A nanobody against a heavy-metal-associated domain

The target is a heavy-metal-associated domain-containing protein from Micrococcaceae, or possibly one domain of it. The site is mostly a face of strands and the adjoining loops.

Target sequence: MGNNVTLKIEGMTCGHCVTSVTKELTTVPGVSNVEVFLLAGGTSTATLNASTPLENAVLEAAVTDAGFTLVSVDA

Starting nanobody: EVQLVESGGGLVQTGGSLRLSCTASGSGSDLEHGGWYRQVPGTQYELVAGIASNGNTIYEDSVKGRFTISRDNAKNTLYLQMNSLKPEDTGMYYCAGFDVYDGKFSWGQGTQVTVSS

In silico complex, binder last:
Amino acid sequence: MGNNVTLKIEGMTCGHCVTSVTKELTTVPGVSNVEVFLLAGGTSTATLNASTPLENAVLEAAVTDAGFTLVSVDA
Amino acid sequence: EVQLVESGGGLVQTGGSLRLSCTASGSGSDLEHGGWYRQVPGTQYELVAGIASNGNTIYEDSVKGRFTISRDNAKNTLYLQMNSLKPEDTGMYYCAGFDVYDGKFSWGQGTQVTVSS
């Protein structure tokens, strides 16, 4: 079983943002079950399962590629 | 579109408990995942508790150990059990969730929780 990982993400403003960040995070090897709890204009929370240890830099790159800012990772 | 209706708010003394309920209805009826948000007066909105489609939960640090989120998929209902309530928990509580059919994150109208000392 993978570990539960929680991300705090800023810059998300709409439902399309949810789709974009979900898509980018899902491309990361070992990532599944990406779900976003949107708080438009504030800090949104994403949860995911990691089947392998993930470096914060990999998660940050994926969030940045989606157009947003990774604030923290809690694994 | 999904519609969310909250209930269970009210006035309670410090140390007391409340159970909030949120029933989802409408087109697409089932939320993929959802949670409870609040606005404490004078502050910004924050996620209080969330429950993922696989049952994983997340909590704001200030409520960990006191609040429990749960879901009854048969009733299409989210719950927030709030124990050991404090005056700083006073605020408007909103149910919200993601409807995969619409691709939208929907919010309810909110229910007031007031905790007296």

Residues are numbered sequentially along each chain, without antibody conventions. Target F37, L38 and L39 offer a hydrophobic patch beside acidic E35. All structures and binding effects here come from computation, not measurement. Each variant mutates the running best, initially the starting nanobody, and is compared with it.

Problem: Binder A52, in CDR2, grazes target E35, F37 and T47. What does A52S do?

Solution: It is predicted to weaken binding greatly, and no reliable pose emerges. This spot may be ill-suited to a hydroxyl.

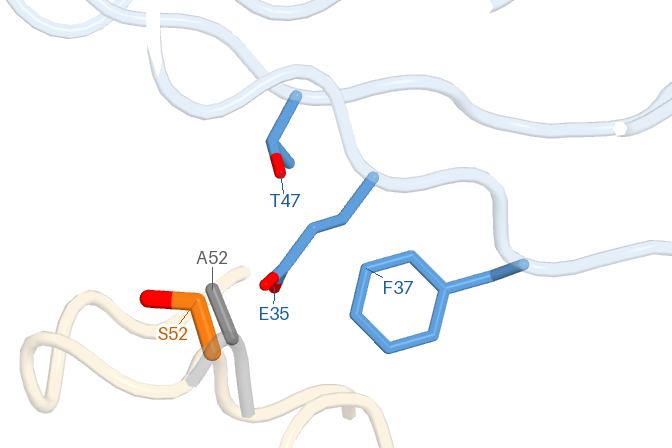
A52S overlaid on the earlier pose near target E35, F37 and T47, with the old side chain gray, the new orange and target residues blue. Only one of the repeated predictions is pictured each time, with dashes for its possible hydrogen bonds; the discussion ignores those that don't recur across predictions.

Problem: Binder S53 hydrogen-bonds to target E35, while in CDR3, F98 packs against target V18 and F105 against F37 and L38. How do S53H, F98M and F105M fare?

Solution: The variant underperforms in silico. The methionines keep target V18 and L38 but lose F37, and H53 only brushes E35. These losses may outweigh gains elsewhere, including a salt bridge from binder K64 to target D74.

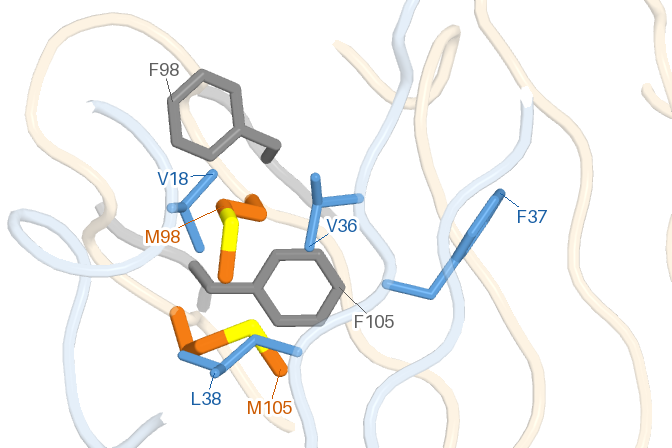
F105M and F98M with target V18, V36, F37 and L38.

Problem: Binder E32, in CDR1, lies near like-charged target E35, N54 hydrogen-bonds to target N49, and K104 has no stable partner. What follows from E32A, N54F and K104D?

Solution: Predicted binding is about unchanged, so the running best stays. The repulsion disappears, F54 trades its hydrogen bond for packing on target N33, and D104 skims G15. Gains and losses may cancel.

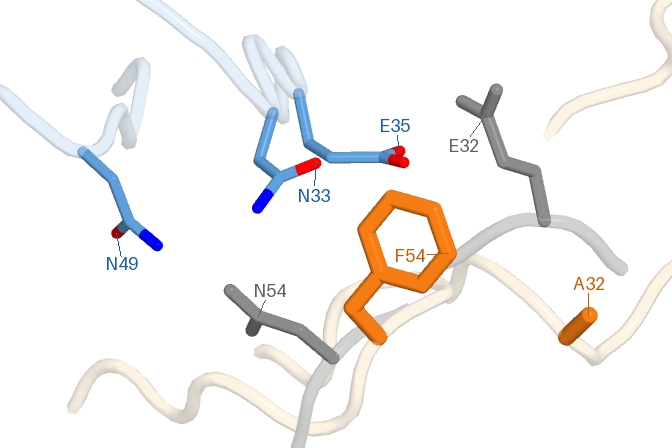
N54F and E32A with target N33, E35 and N49.

Problem: Binder S53 bonds to target E35, N56 grazes target N4 and N49, and F98 rests on target V18. What about S53Y, N56Q and F98W?

Solution: This variant is inferior by the score. W98 also reaches target G15, but Q56 stays loosely engaged, Y53 loses the E35 bonds, and binder N54 releases N49. Added bulk apparently cannot replace those polar contacts.

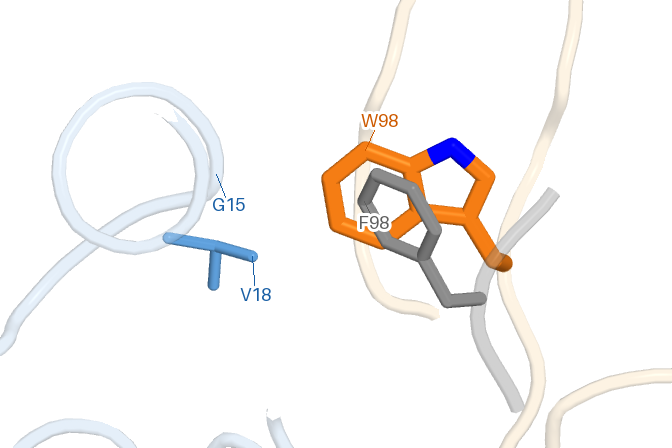
F98W with target G15 and V18.

Problem: Binder G34 lies lightly against target F37, S53 bonds to target E35, and V100 has no steady contact. How do G34M, S53K and V100L compare?

Solution: They underperform badly in silico, with no dependable pose. Methionine may crowd target F37, but no mutation is isolated.

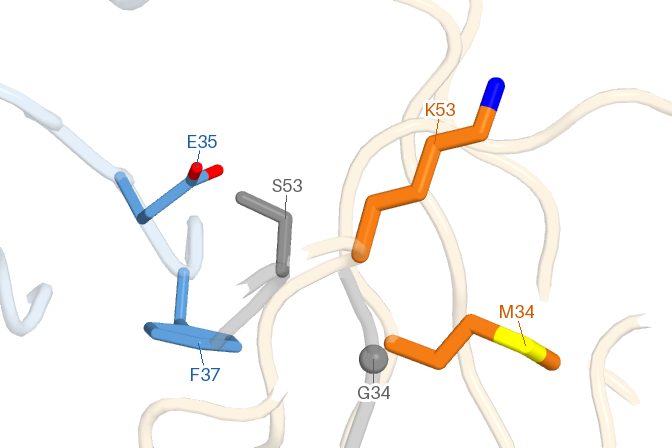
S53K and G34M with target E35 and F37.

Problem: Binder H33 packs along target E35 to F37 and hydrogen-bonds to the V36 backbone. N56 grazes target N4 and N49, and I58 packs on F37, T45 and T47. What do H33F, N56R and I58V do?

Solution: They are predicted to weaken binding. R56 bonds to target N4, T47, L48 and N49, but binder N54 loses N49 and V58 retains only T47. F33 cannot bond to target V36, which may also cost.

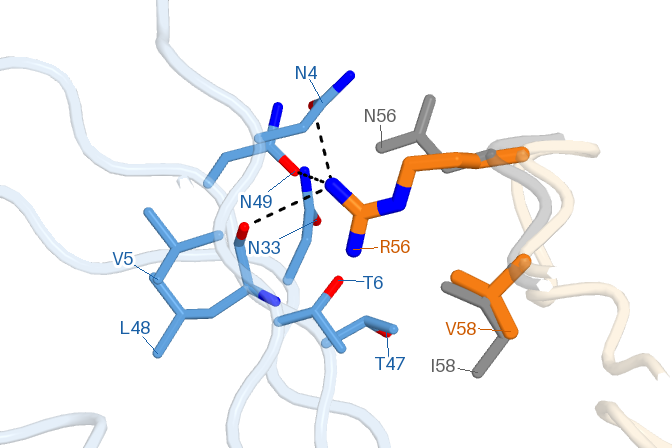
N56R and I58V with target N4, T47, L48 and N49.

Problem: Binder A52 and I58 both meet target F37 and T47, and N54 bonds to target N49. What happens with A52L, N54F and I58D?

Solution: The variant is far inferior by the score and has no trustworthy pose. Bulk at 52 or charge beside the target's aromatic ring could be responsible.

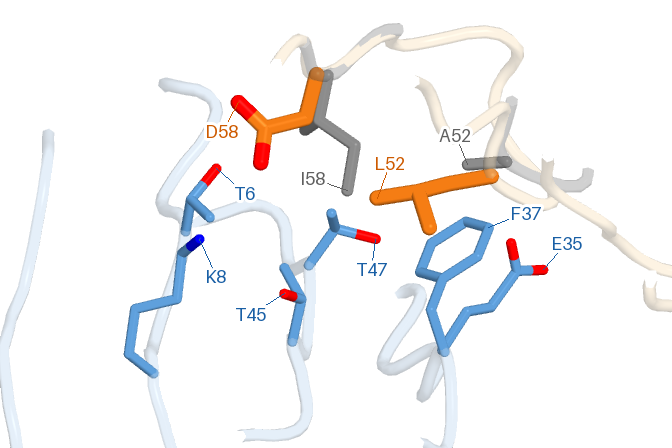
I58D and A52L overlaid on the earlier pose near target E35, F37, T45 and T47.

Problem: Binder S53 has hydrogen bonds to target E35, including through its backbone. What does S53R do alone?

Solution: It underperforms in silico. R53 forms a salt bridge with target E35 but gives up the backbone bond, which may be worth more.

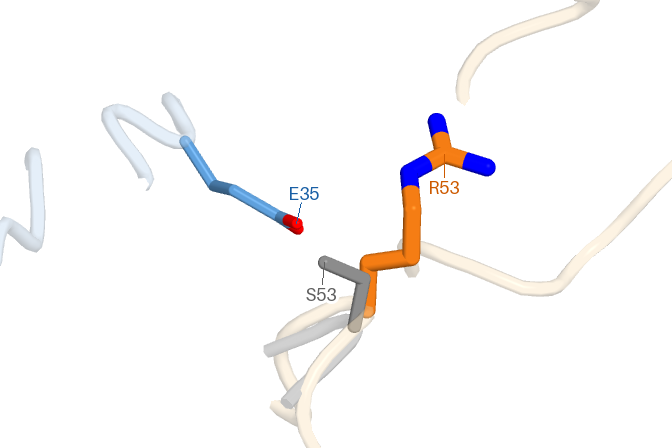
S53R with target E35.

Problem: Binder I51 brushes target F37, G103 brushes target G15, and F105 packs on F37 and L38. How do I51R, G103S and F105L fare?

Solution: The score is essentially level, and the mutations are not kept. All three new side chains touch the target only lightly, while binder A52 settles against target E35. A ring at 105 seems dispensable here.

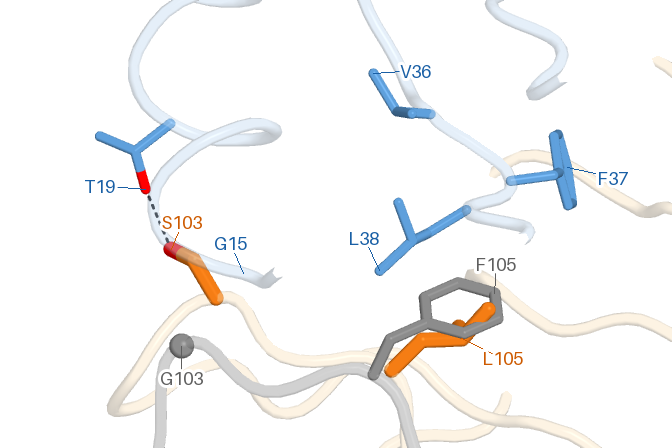
F105L and G103S with target G15, T19, F37 and L38.

Problem: Binder I51 skims target F37, S53 bonds to target E35, and F98 packs on target V18. What comes of I51F, S53T and F98L?

Solution: Predicted binding weakens sharply. Without a credible pose, contacts cannot explain why.

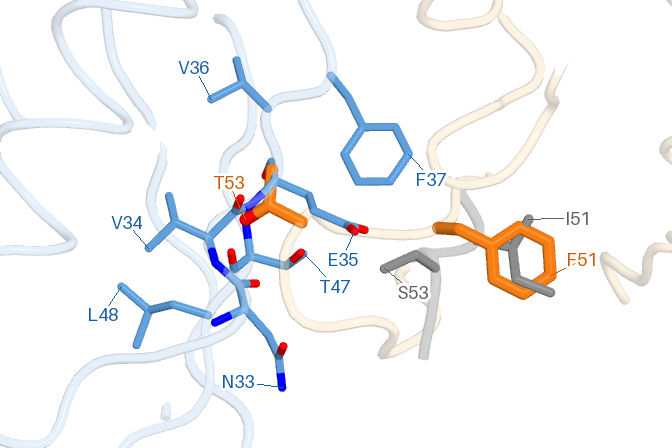
S53T and I51F overlaid on the earlier pose near target E35, V36 and F37.

Problem: Binder E32 sits near target E35, I58 packs on target F37, T45 and T47, and F105 on F37 and L38. What do E32A, I58A and F105M do?

Solution: The variant outperforms in silico and becomes the running best, carrying all three forward. The E35 repulsion is gone, A58 grazes target T6, T45 and T47, and M105 packs on L38. Binder K64 pairs with target D74, though binder D61 also nears that acid. Smaller side chains may let the nanobody reseat, but no single mutation can be credited.

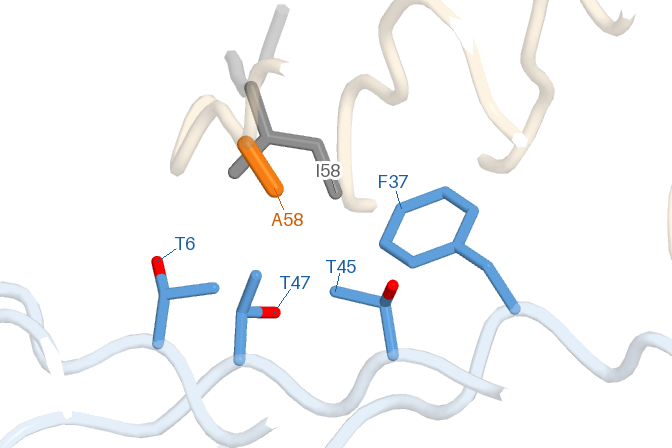
I58A with target T6, F37, T45 and T47.

Problem: In the new running best, binder S53 still bonds to target E35. What does S53R do here?

Solution: It is predicted to strengthen binding and joins the running best. This time R53 keeps the backbone bond while packing against target E35. Binder K104 gains target C14 and L38, and M105 gains F37 as F98 leaves it. The earlier mutations probably allow a fit that arginine could not reach before.

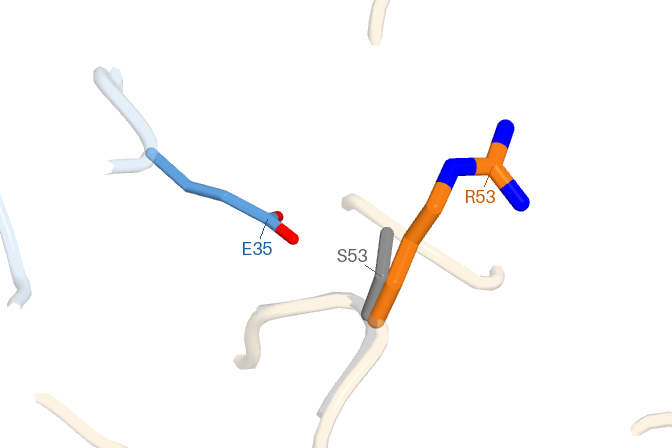
S53R with target E35.

Problem: Binder A52 packs on target E35, N56 packs on target N4 and bonds to N49, and the T57 backbone bonds to N4. How do A52S, N56R and T57L compare?

Solution: By the score, they are far inferior. R56 again bonds widely, but L57 loses target N4, binder N54 leaves N33 and N49, and R53 loses its backbone bond. CDR2 seems to shift, and A52S, damaging on its own earlier, is a suspect.

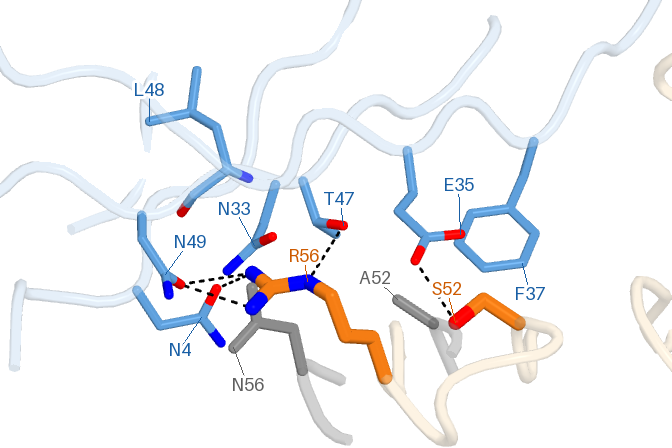
N56R and A52S with target N4, E35, T47, L48 and N49.

Problem: Binder G50 grazes target F37, the T57 backbone bonds to target N4, and Y59 has no lasting contact. What about G50A, T57D and Y59W?

Solution: A large weakening of binding is predicted. D57 keeps its bond and the W59 backbone bonds to target K8. A50 packs on target F37, perhaps displacing binder L47, which loses that contact. Binder K104 also releases target C14 and L38.

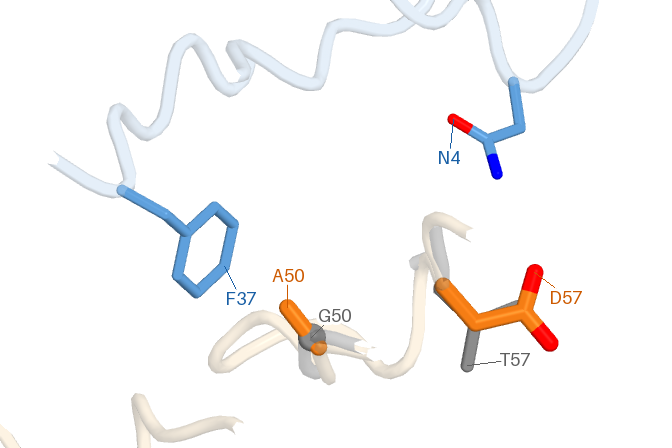
T57D and G50A with target N4 and F37.

Problem: Binder H33 hydrogen-bonds to target E35 and the V36 backbone, and packs on F37. What does H33N do?

Solution: It underperforms heavily in silico. N33 keeps the same contacts, so these do not explain the drop. Binder R53 loses its backbone bond and K104 its packing, suggesting that histidine helps position the other loops.

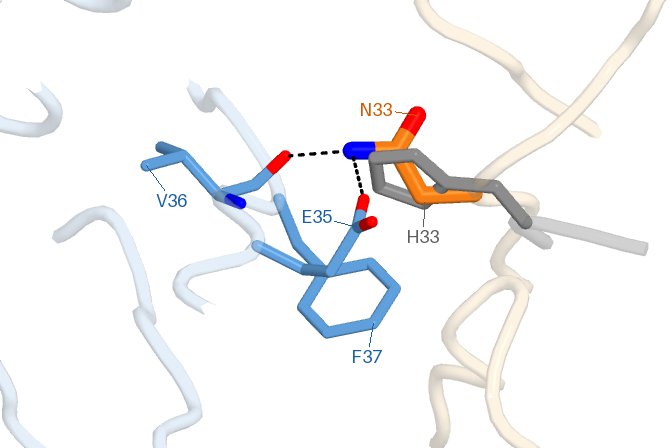
H33N with target E35, V36 and F37.

Problem: Binder H33 engages target E35, V36 and F37, G34 brushes F37, and T57 bonds to target N4. How do H33K, G34L and T57D fare?

Solution: The variant is inferior by the score. L34 and D57 keep their predecessors' contacts, while K33 forms a salt bridge with target E35 but abandons V36 and F37. The binder's R53 backbone bond and K104 packing vanish again, probably outweighing the charge pair.

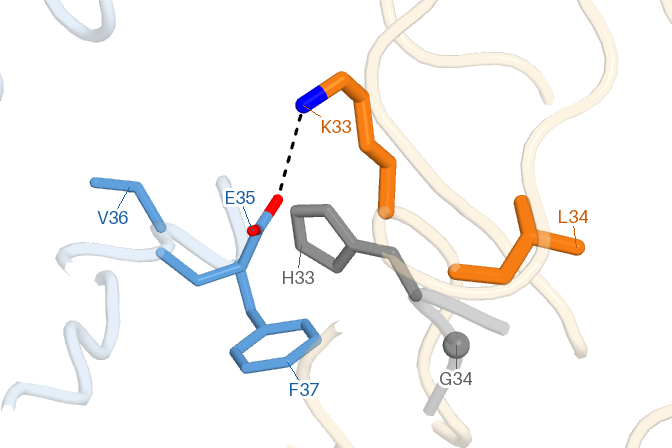
H33K and G34L with target E35, V36 and F37.

The overall best carries E32A, S53R, I58A and F105M. It is far superior to the start by the score, with a moderately confident predicted interface.

Final sequence: EVQLVESGGGLVQTGGSLRLSCTASGSGSDLAHGGWYRQVPGTQYELVAGIARNGNTAYEDSVKGRFTISRDNAKNTLYLQMNSLKPEDTGMYYCAGFDVYDGKMSWGQGTQVTVSS

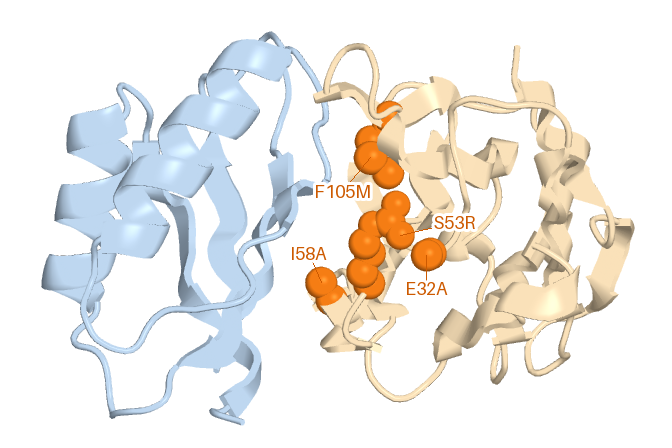
The final complex, with the target pale blue, the binder pale orange and side chains changed from the start as orange spheres.

The predictions favor covering target F37, L38 and L39 with aromatic or hydrophobic side chains: binder Y37, Y45, L47, M105 and W107, with Y37 also bonding to the L38 backbone. Around target E35 they favor histidine at binder 33, alanine at 52 and a backbone hydrogen bond from 53. Arginine helps there only in the background with alanines at 32 and 58 and methionine at 105.

At the edges, polar binder N54, N56 and T57 hold target N4, N33 and N49, while binder K64 pairs with target D74 and K104 packs on C14 and L38. The predictions argue against replacing H33 or A52 and, less certainly, against enlarging G34 or G50. Above all, they disfavor extra contacts, even salt bridges, gained at the expense of existing backbone hydrogen bonds.